# Minibinder design against a phage terminase small subunit

A tyrosine set among the leucine, valine and serine side chains of a helical face is the landmark of this site on the phage terminase small subunit from Bacillota.

Target sequence: MTKKEAYNKELNKLNEIFQDVEESDKKLVEGLIQDAAFLYAENYSLKKILDETGMIKIHPDNPSLQKPLPIAKEYRQNLNSYSIVVKSLSSVLQKKIDDDDDDMGDYE

Starting binder, 67 residues: SKRKLKMFLLVLEALLDIADAVISGDSETVEEIFEIMEPDMGDFDDEEREEIKEAIKEAFEHFAPNS

Structure prediction before any mutation:
Amino acid sequence: MTKKEAYNKELNKLNEIFQDVEESDKKLVEGLIQDAAFLYAENYSLKKILDETGMIKIHPDNPSLQKPLPIAKEYRQNLNSYSIVVKSLSSVLQKKIDDDDDDMGDYE
Amino acid sequence: SKRKLKMFLLVLEALLDIADAVISGDSETVEEIFEIMEPDMGDFDDEEREEIKEAIKEAFEHFAPNS
Repeated sequence: MTKKEAYNKELNKLNEIFQDVEESDKKLVEGLIQDAAFLYAENYSLKKILDETGMIKIHPDNPSLQKPLPIAKEYRQNLNSYSIVVKSLSSVLQKKIDDDDDDMGDYE
Repeated sequence: SKRKLKMFLLVLEALLDIADAVISGDSETVEEIFEIMEPDMGDFDDEEREEIKEAIKEAFEHFAPNS
């Protein structure tokens, strides 16, 4: 699965889940969904590389150049950013659930 | 449906637990995550709980790096 495919898979999943949110929230949700799908795909690609190389990359021409991988730092930063976006999406979803509880059709 | 949305919310909470463990370098297992989430699964039937657990397991495999 490619990075582009991972992005589109997550984007489609999130769009389906949030398709019924209030119009006032749609712009916010659209941005959050795009950010979440982007970070999901980035983490997919970074994890595949980390699974092959480990957390330390050795320079191919100079083995004494070991770097704490920008890729490992990038992975943690993306995951942290993903968590922030997911928290915001969770808040929107919880609000949607709470608003639907006010539907008069739910008495019984 | 509201029930389906509540199931997804639970998966998102599990995602946050997975993310925190990875960022902190903690070695959580998927079974530990299931135990954390168990009190929140109360009203879901067996099929629904299985669906939630499959989603959580998929997320764990996606985010948890091999070490």

That tyrosine is target Y82, on a face that runs from Y75 to the acidic D100 and D101. The binder lays helix 1 along this face and brings helix 3 against target Y40 and Y44. All structures and binding effects here are computed, not measured. Each trial mutates the parent, meaning the best design so far, and mutations carry forward only where stated.

Trial 1. The mutations are L to M at position 16, A to E at 19 and F to Y at 63. Binder L16 rests on target S83, V86 and K87, A19 on target L79, and F63 among target Y40, N43, L79 and Y82. Compared with the parent, the set is predicted to reduce affinity sharply. No reliable bound arrangement emerges. A charge or hydroxyl near L79 may be costly to bury, but no mutation is isolated.

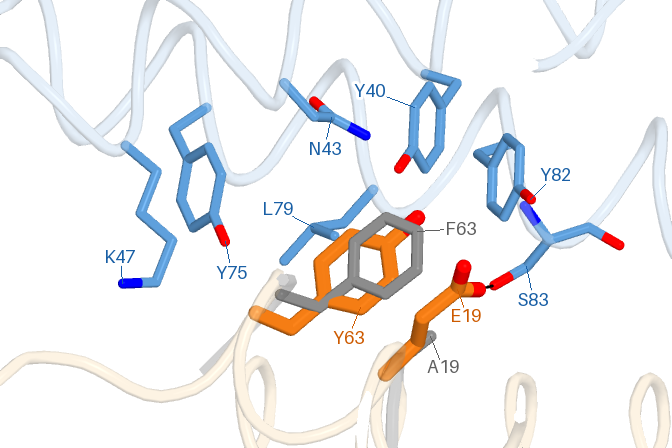
F to Y at 63 and A to E at 19 near target Y40, L79 and Y82, with old side chains gray, new ones orange and target residues blue. Each close-up shows one of several predicted models, with close polar atoms joined by dashes; some don't hold up in repeat predictions, and the text doesn't count them.

Trial 2. L to F at position 16 comes with E to S at 58 and A to F at 64. Binder L16 lies against target V86 and its neighbors, E58 grazes target K9, and the A64 backbone hydrogen-bonds to target K47. In summary, the prediction is a major setback. The binder cannot be placed with confidence, and either new ring could be crowding the interface.

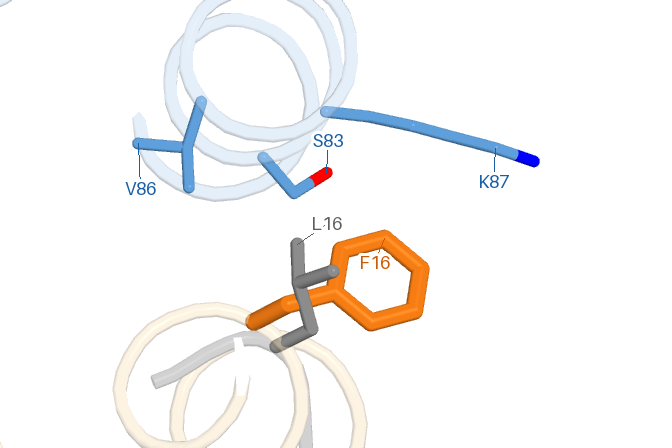
L to F at 16 beside target S83, V86 and K87.

Trial 3. This trial makes L to F at position 5, E to T at 58 and E to Q at 61. Binder L5 meets target L93 and I97, E58 brushes target K9, and the E61 backbone bonds to target K47. If we introduce these mutations, we can expect much looser binding. The modelled complex is uncertain. An oversized ring or lost negative charge near the target lysines might be responsible.

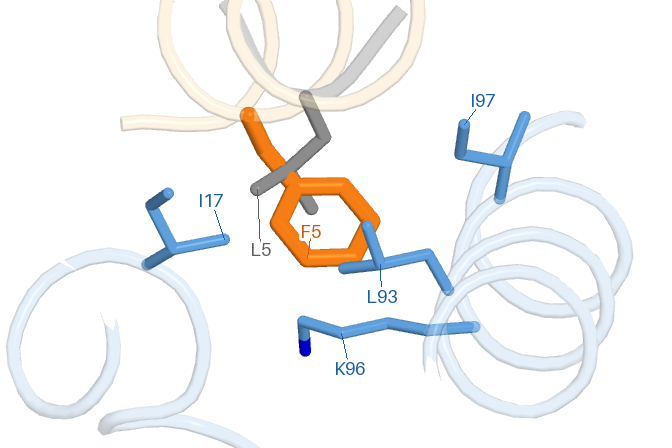
L to F at 5 among target I17, L93, K96 and I97.

Trial 4. A to Y at position 19 enlarges a small helix 1 residue that touches target L79. The predicted outcome is a large loss of affinity. There is no dependable structure to inspect, but the mutation stands alone, suggesting that a rigid aromatic ring does not fit between the helices here.

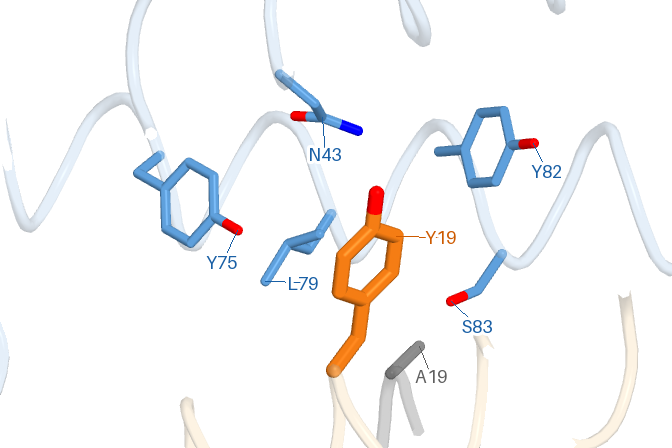
A to Y at 19 near target Y75, L79, Y82 and S83.

Trial 5. F to D at position 8 replaces a ring lying against target I17 and L93. Predicted binding moves in neither direction. D8 keeps only the I17 contact, and binder L12 parts from target S90. The ring appears dispensable, perhaps because this position is exposed enough to keep a charge solvated.

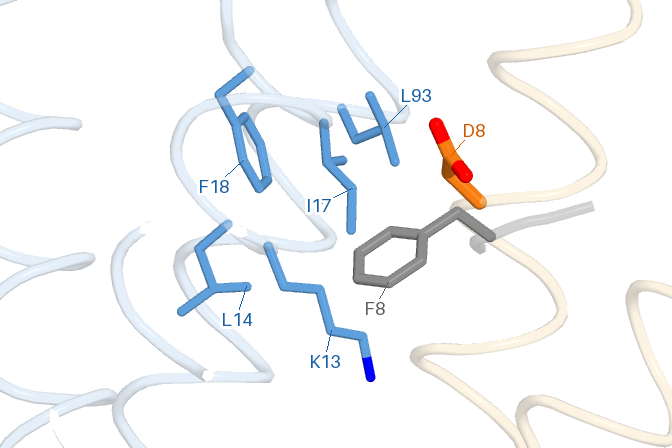
F to D at 8 with target I17 and L93.

Trial 6. The mutations are K to R at position 2, F to L at 8 and L to F at 9. Binder K2 forms a salt bridge with target D101, F8 touches target I17 and L93, and L9 nestles among target S90, L93, Q94 and I97. Relative to the parent, they are predicted to reduce affinity greatly. No trustworthy placement results. Crowding at the enclosed position 9 is plausible, though the other mutations may contribute.

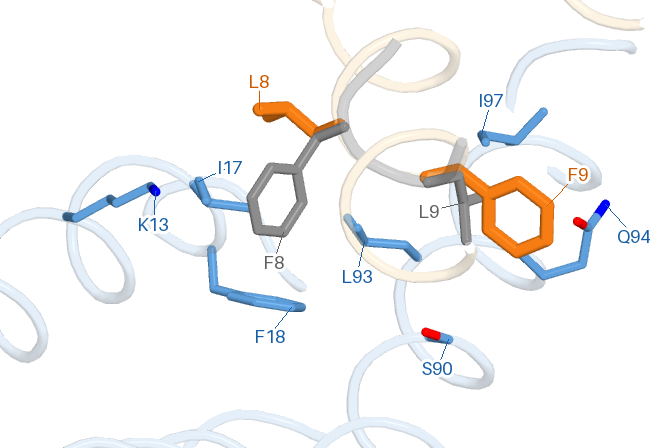
L to F at 9 and F to L at 8 near target I17, S90, L93 and I97.

Trial 7. F to Q at position 8 joins L to N at 12 and A to L at 64. Binder F8 contacts target I17 and L93, L12 covers target V86 and S90, and the A64 backbone bonds to target K47. The computed result amounts to a setback. Q8 and L64 retain those contacts, while N12 touches V86 and hydrogen-bonds to S90. Binder A19 loses target L79. The new hydrogen bond may not repay the loss of leucine's nonpolar surface.

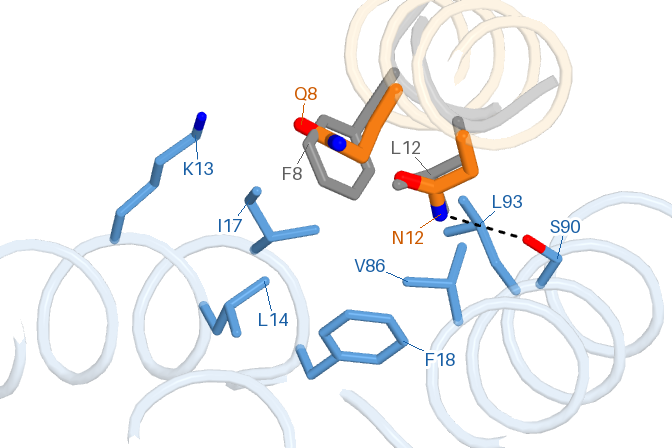
F to Q at 8 and L to N at 12 with target I17, V86, S90 and L93.

Trial 8. Here the mutations are F to Y at position 8, E to K at 58 and E to M at 61. Binder F8 sits on target I17 and L93, E58 skims target K9, and E61 bonds to target K47. With these in place, we can expect steady binding. Y8 adds target K13 and L14, K58 has no lasting partner, and M61 keeps the K47 bond, which uses the backbone. Extra contact at position 8 seems to buy little.

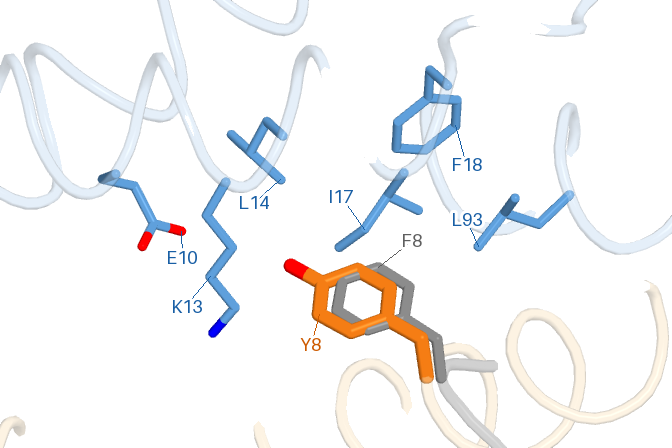
F to Y at 8 beside target K13, L14, I17 and L93.

Trial 9. L to K at position 12 accompanies E to F at 58 and A to R at 64. Binder L12 lies on target V86 and S90, E58 just reaches target K9, and A64 bonds through its backbone to target K47. The prediction is a severe loss of affinity. The binding geometry is unresolved. Burying lysine against V86 is a likely cost, and arginine near K47 could add repulsion.

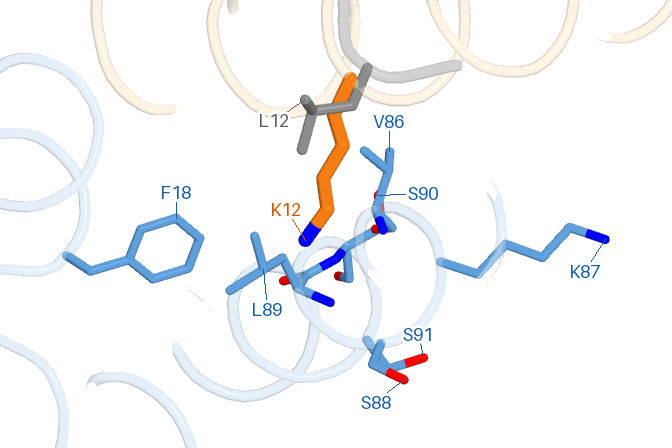
L to K at 12, drawn on the parent's pose, near target F18, V86 and S90.

Trial 10. S to P at position 27 alters a loop residue with no regular target contact. The predicted direction for binding is level. P27 also stays clear of the target, so the loop presumably accepts the stiffer residue without disturbing the interface.

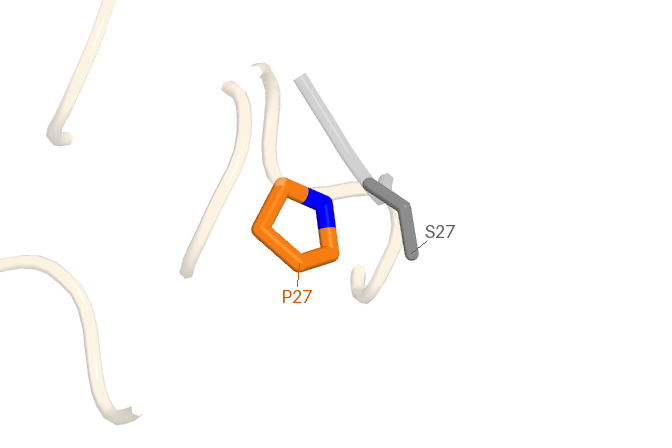
S to P at 27, with no target residue close enough to draw.

Trial 11. K to Y at position 2 replaces a lysine that leans on target I97 and pairs with D101. Compared with the parent, it is predicted to reduce affinity steeply. No convincing complex forms in the model. Tyrosine cannot make the salt bridge, which suggests that positive charge matters here in this parent.

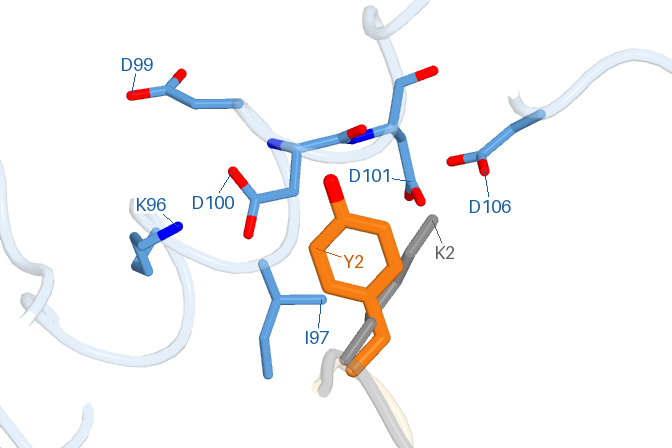
K to Y at 2, drawn on the parent's pose, near target I97, D100 and D101.

Trial 12. E to K at position 13 reverses the charge of a helix 1 residue that has no consistent target partner. In sum, the prediction is an improvement. Binder K13 only brushes target Q94, so contacts hardly explain the gain. A more positive helix may better suit the target's acidic tail. This design becomes the parent.

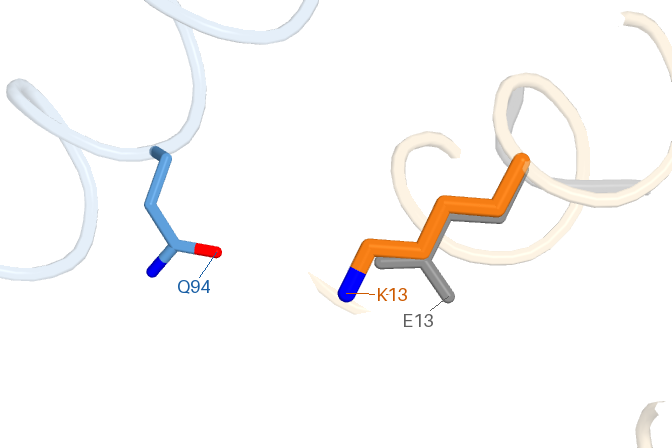
E to K at 13 beside target Q94.

Trial 13. The mutations are L to M at position 5, F to D at 8 and A to L at 19. In this parent, L5 touches target L93, K96 and I97, F8 touches target K13, L14 and I17, and A19 touches target L79. If we introduce all three, we can expect tighter binding. M5 keeps its partners, D8 retains I17, and L19 reaches target Y82 and S83. Binder I23 gains a backbone hydrogen bond to target R76, while binder L12, V22 and E61 lose their hold on target V86, Y75 and K47, respectively. Leucine may fill space that tyrosine could not fit, although its share of the gain is not isolated. All three carry forward.

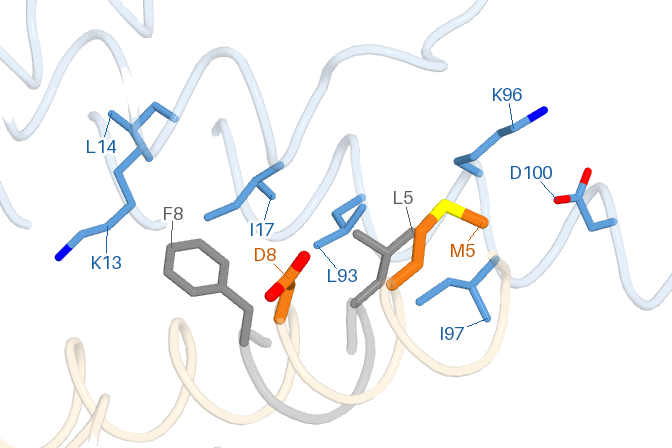
L to M at 5 and F to D at 8 with target I17, L93, K96 and I97.

Trial 14. M to R at position 5 comes with L to A at 16 and E to D at 61. Binder M5 contacts target L93, K96 and I97, L16 spans target S83, V86 and K87, and E61 grazes target K47. The predicted outcome is a loss of affinity. R5 keeps its neighbors and adds salt bridges to target D20 and D100, D61 still grazes K47, and A16 reaches only K87. Binder D20 also pairs with K87, and binder L19 gains V86. The new salt bridges probably fail to offset the packing lost at position 16.

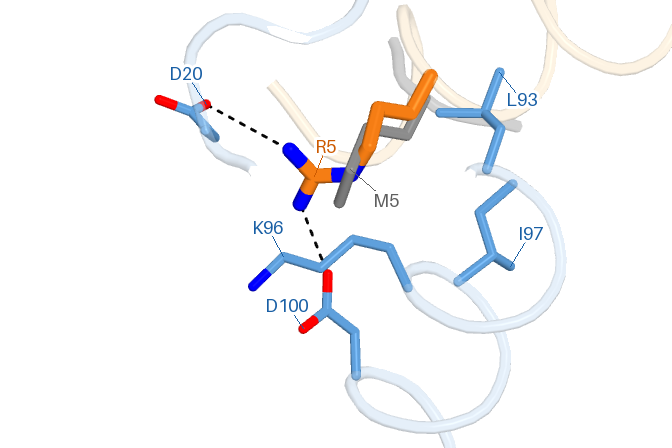
M to R at 5 among target D20, L93, K96, I97 and D100.

Trial 15. This trial makes K to T at position 6, L to W at 16 and N to Q at 66. Binder K6 rests on target I97, L16 covers target S83, V86 and K87, and N66 has no stable partner. Predicted binding heads sharply downward. W16 hydrogen-bonds to S83 and keeps K87 but loses V86. T6 scarcely reaches I97, and Q66 skims target K47 and D51. Poorer packing on V86 and I97 may be the cause.

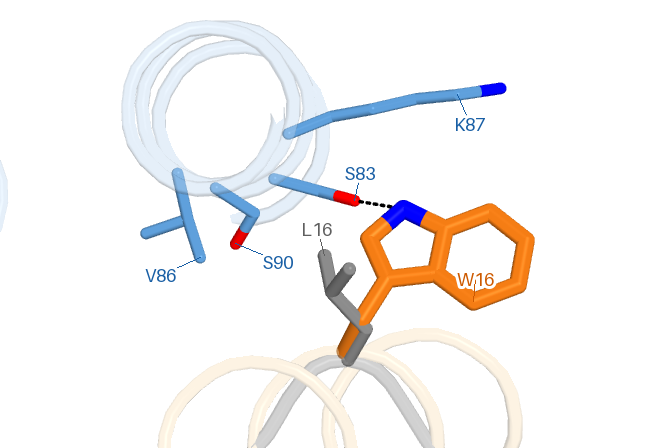
L to W at 16 beside target S83, V86, K87 and S90.

Trial 16. The mutations are D to E at position 26, A to D at 59 and H to M at 62. Binder D26 and A59 make no sustained target contact, while H62 lies against target Y40 and Y44 and hydrogen-bonds to Y40. Compared with the parent, the set is predicted to enhance affinity. D59 forms a salt bridge with target K13, M62 lies on both tyrosines without the hydrogen bond, and E26 remains free. Binder I23 loses its bond to target R76. The charge pair, methionine's fit against the rings, or both could explain the gain. These mutations are kept.

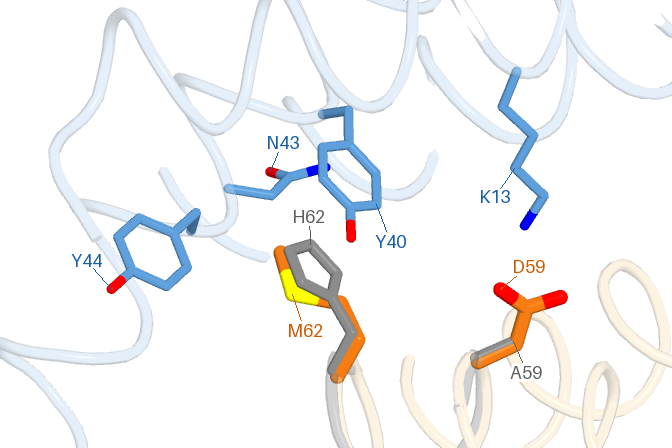
H to M at 62 and A to D at 59 with target K13, Y40 and Y44.

The trial 16 design is the best overall, with a confidently modelled interface and predicted binding far better than at the start.

Final sequence: SKRKMKMDLLVLKALLDILDAVISGESETVEEIFEIMEPDMGDFDDEEREEIKEAIKEDFEMFAPNS

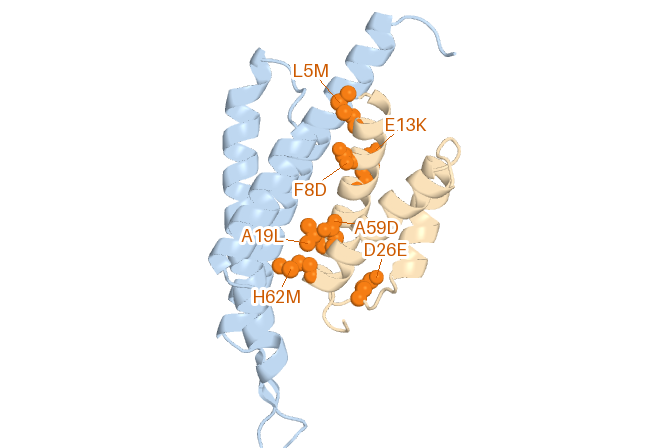
The final complex, with the target pale blue, the binder pale orange and side chains that differ from the start as orange spheres.

The predictions favor an aliphatic stripe on binder helix 1. M5 and L9 cover target L93 and I97, L12 meets target F18 and S90, L15, L16 and L19 cover the face from target Y82 to K87, and V22 and I23 rest on target L79. On helix 3, they favor nonpolar M62 and F63 against the target's tyrosines. Around this core, they favor complementary charge: binder E58 and D59 opposite target K9 and K13, and lysines at binder positions 2 and 13. The latter hydrogen-bonds to target Q94 in the final model, while the case for K2 rests on the starting design. Position 8 is permissive.

The predictions disfavor tyrosine at positions 2 and 19. On weaker evidence from combined mutations, they also disfavor aromatic rings at 5, 9 and 16, polar residues at 12, and alanine at 16.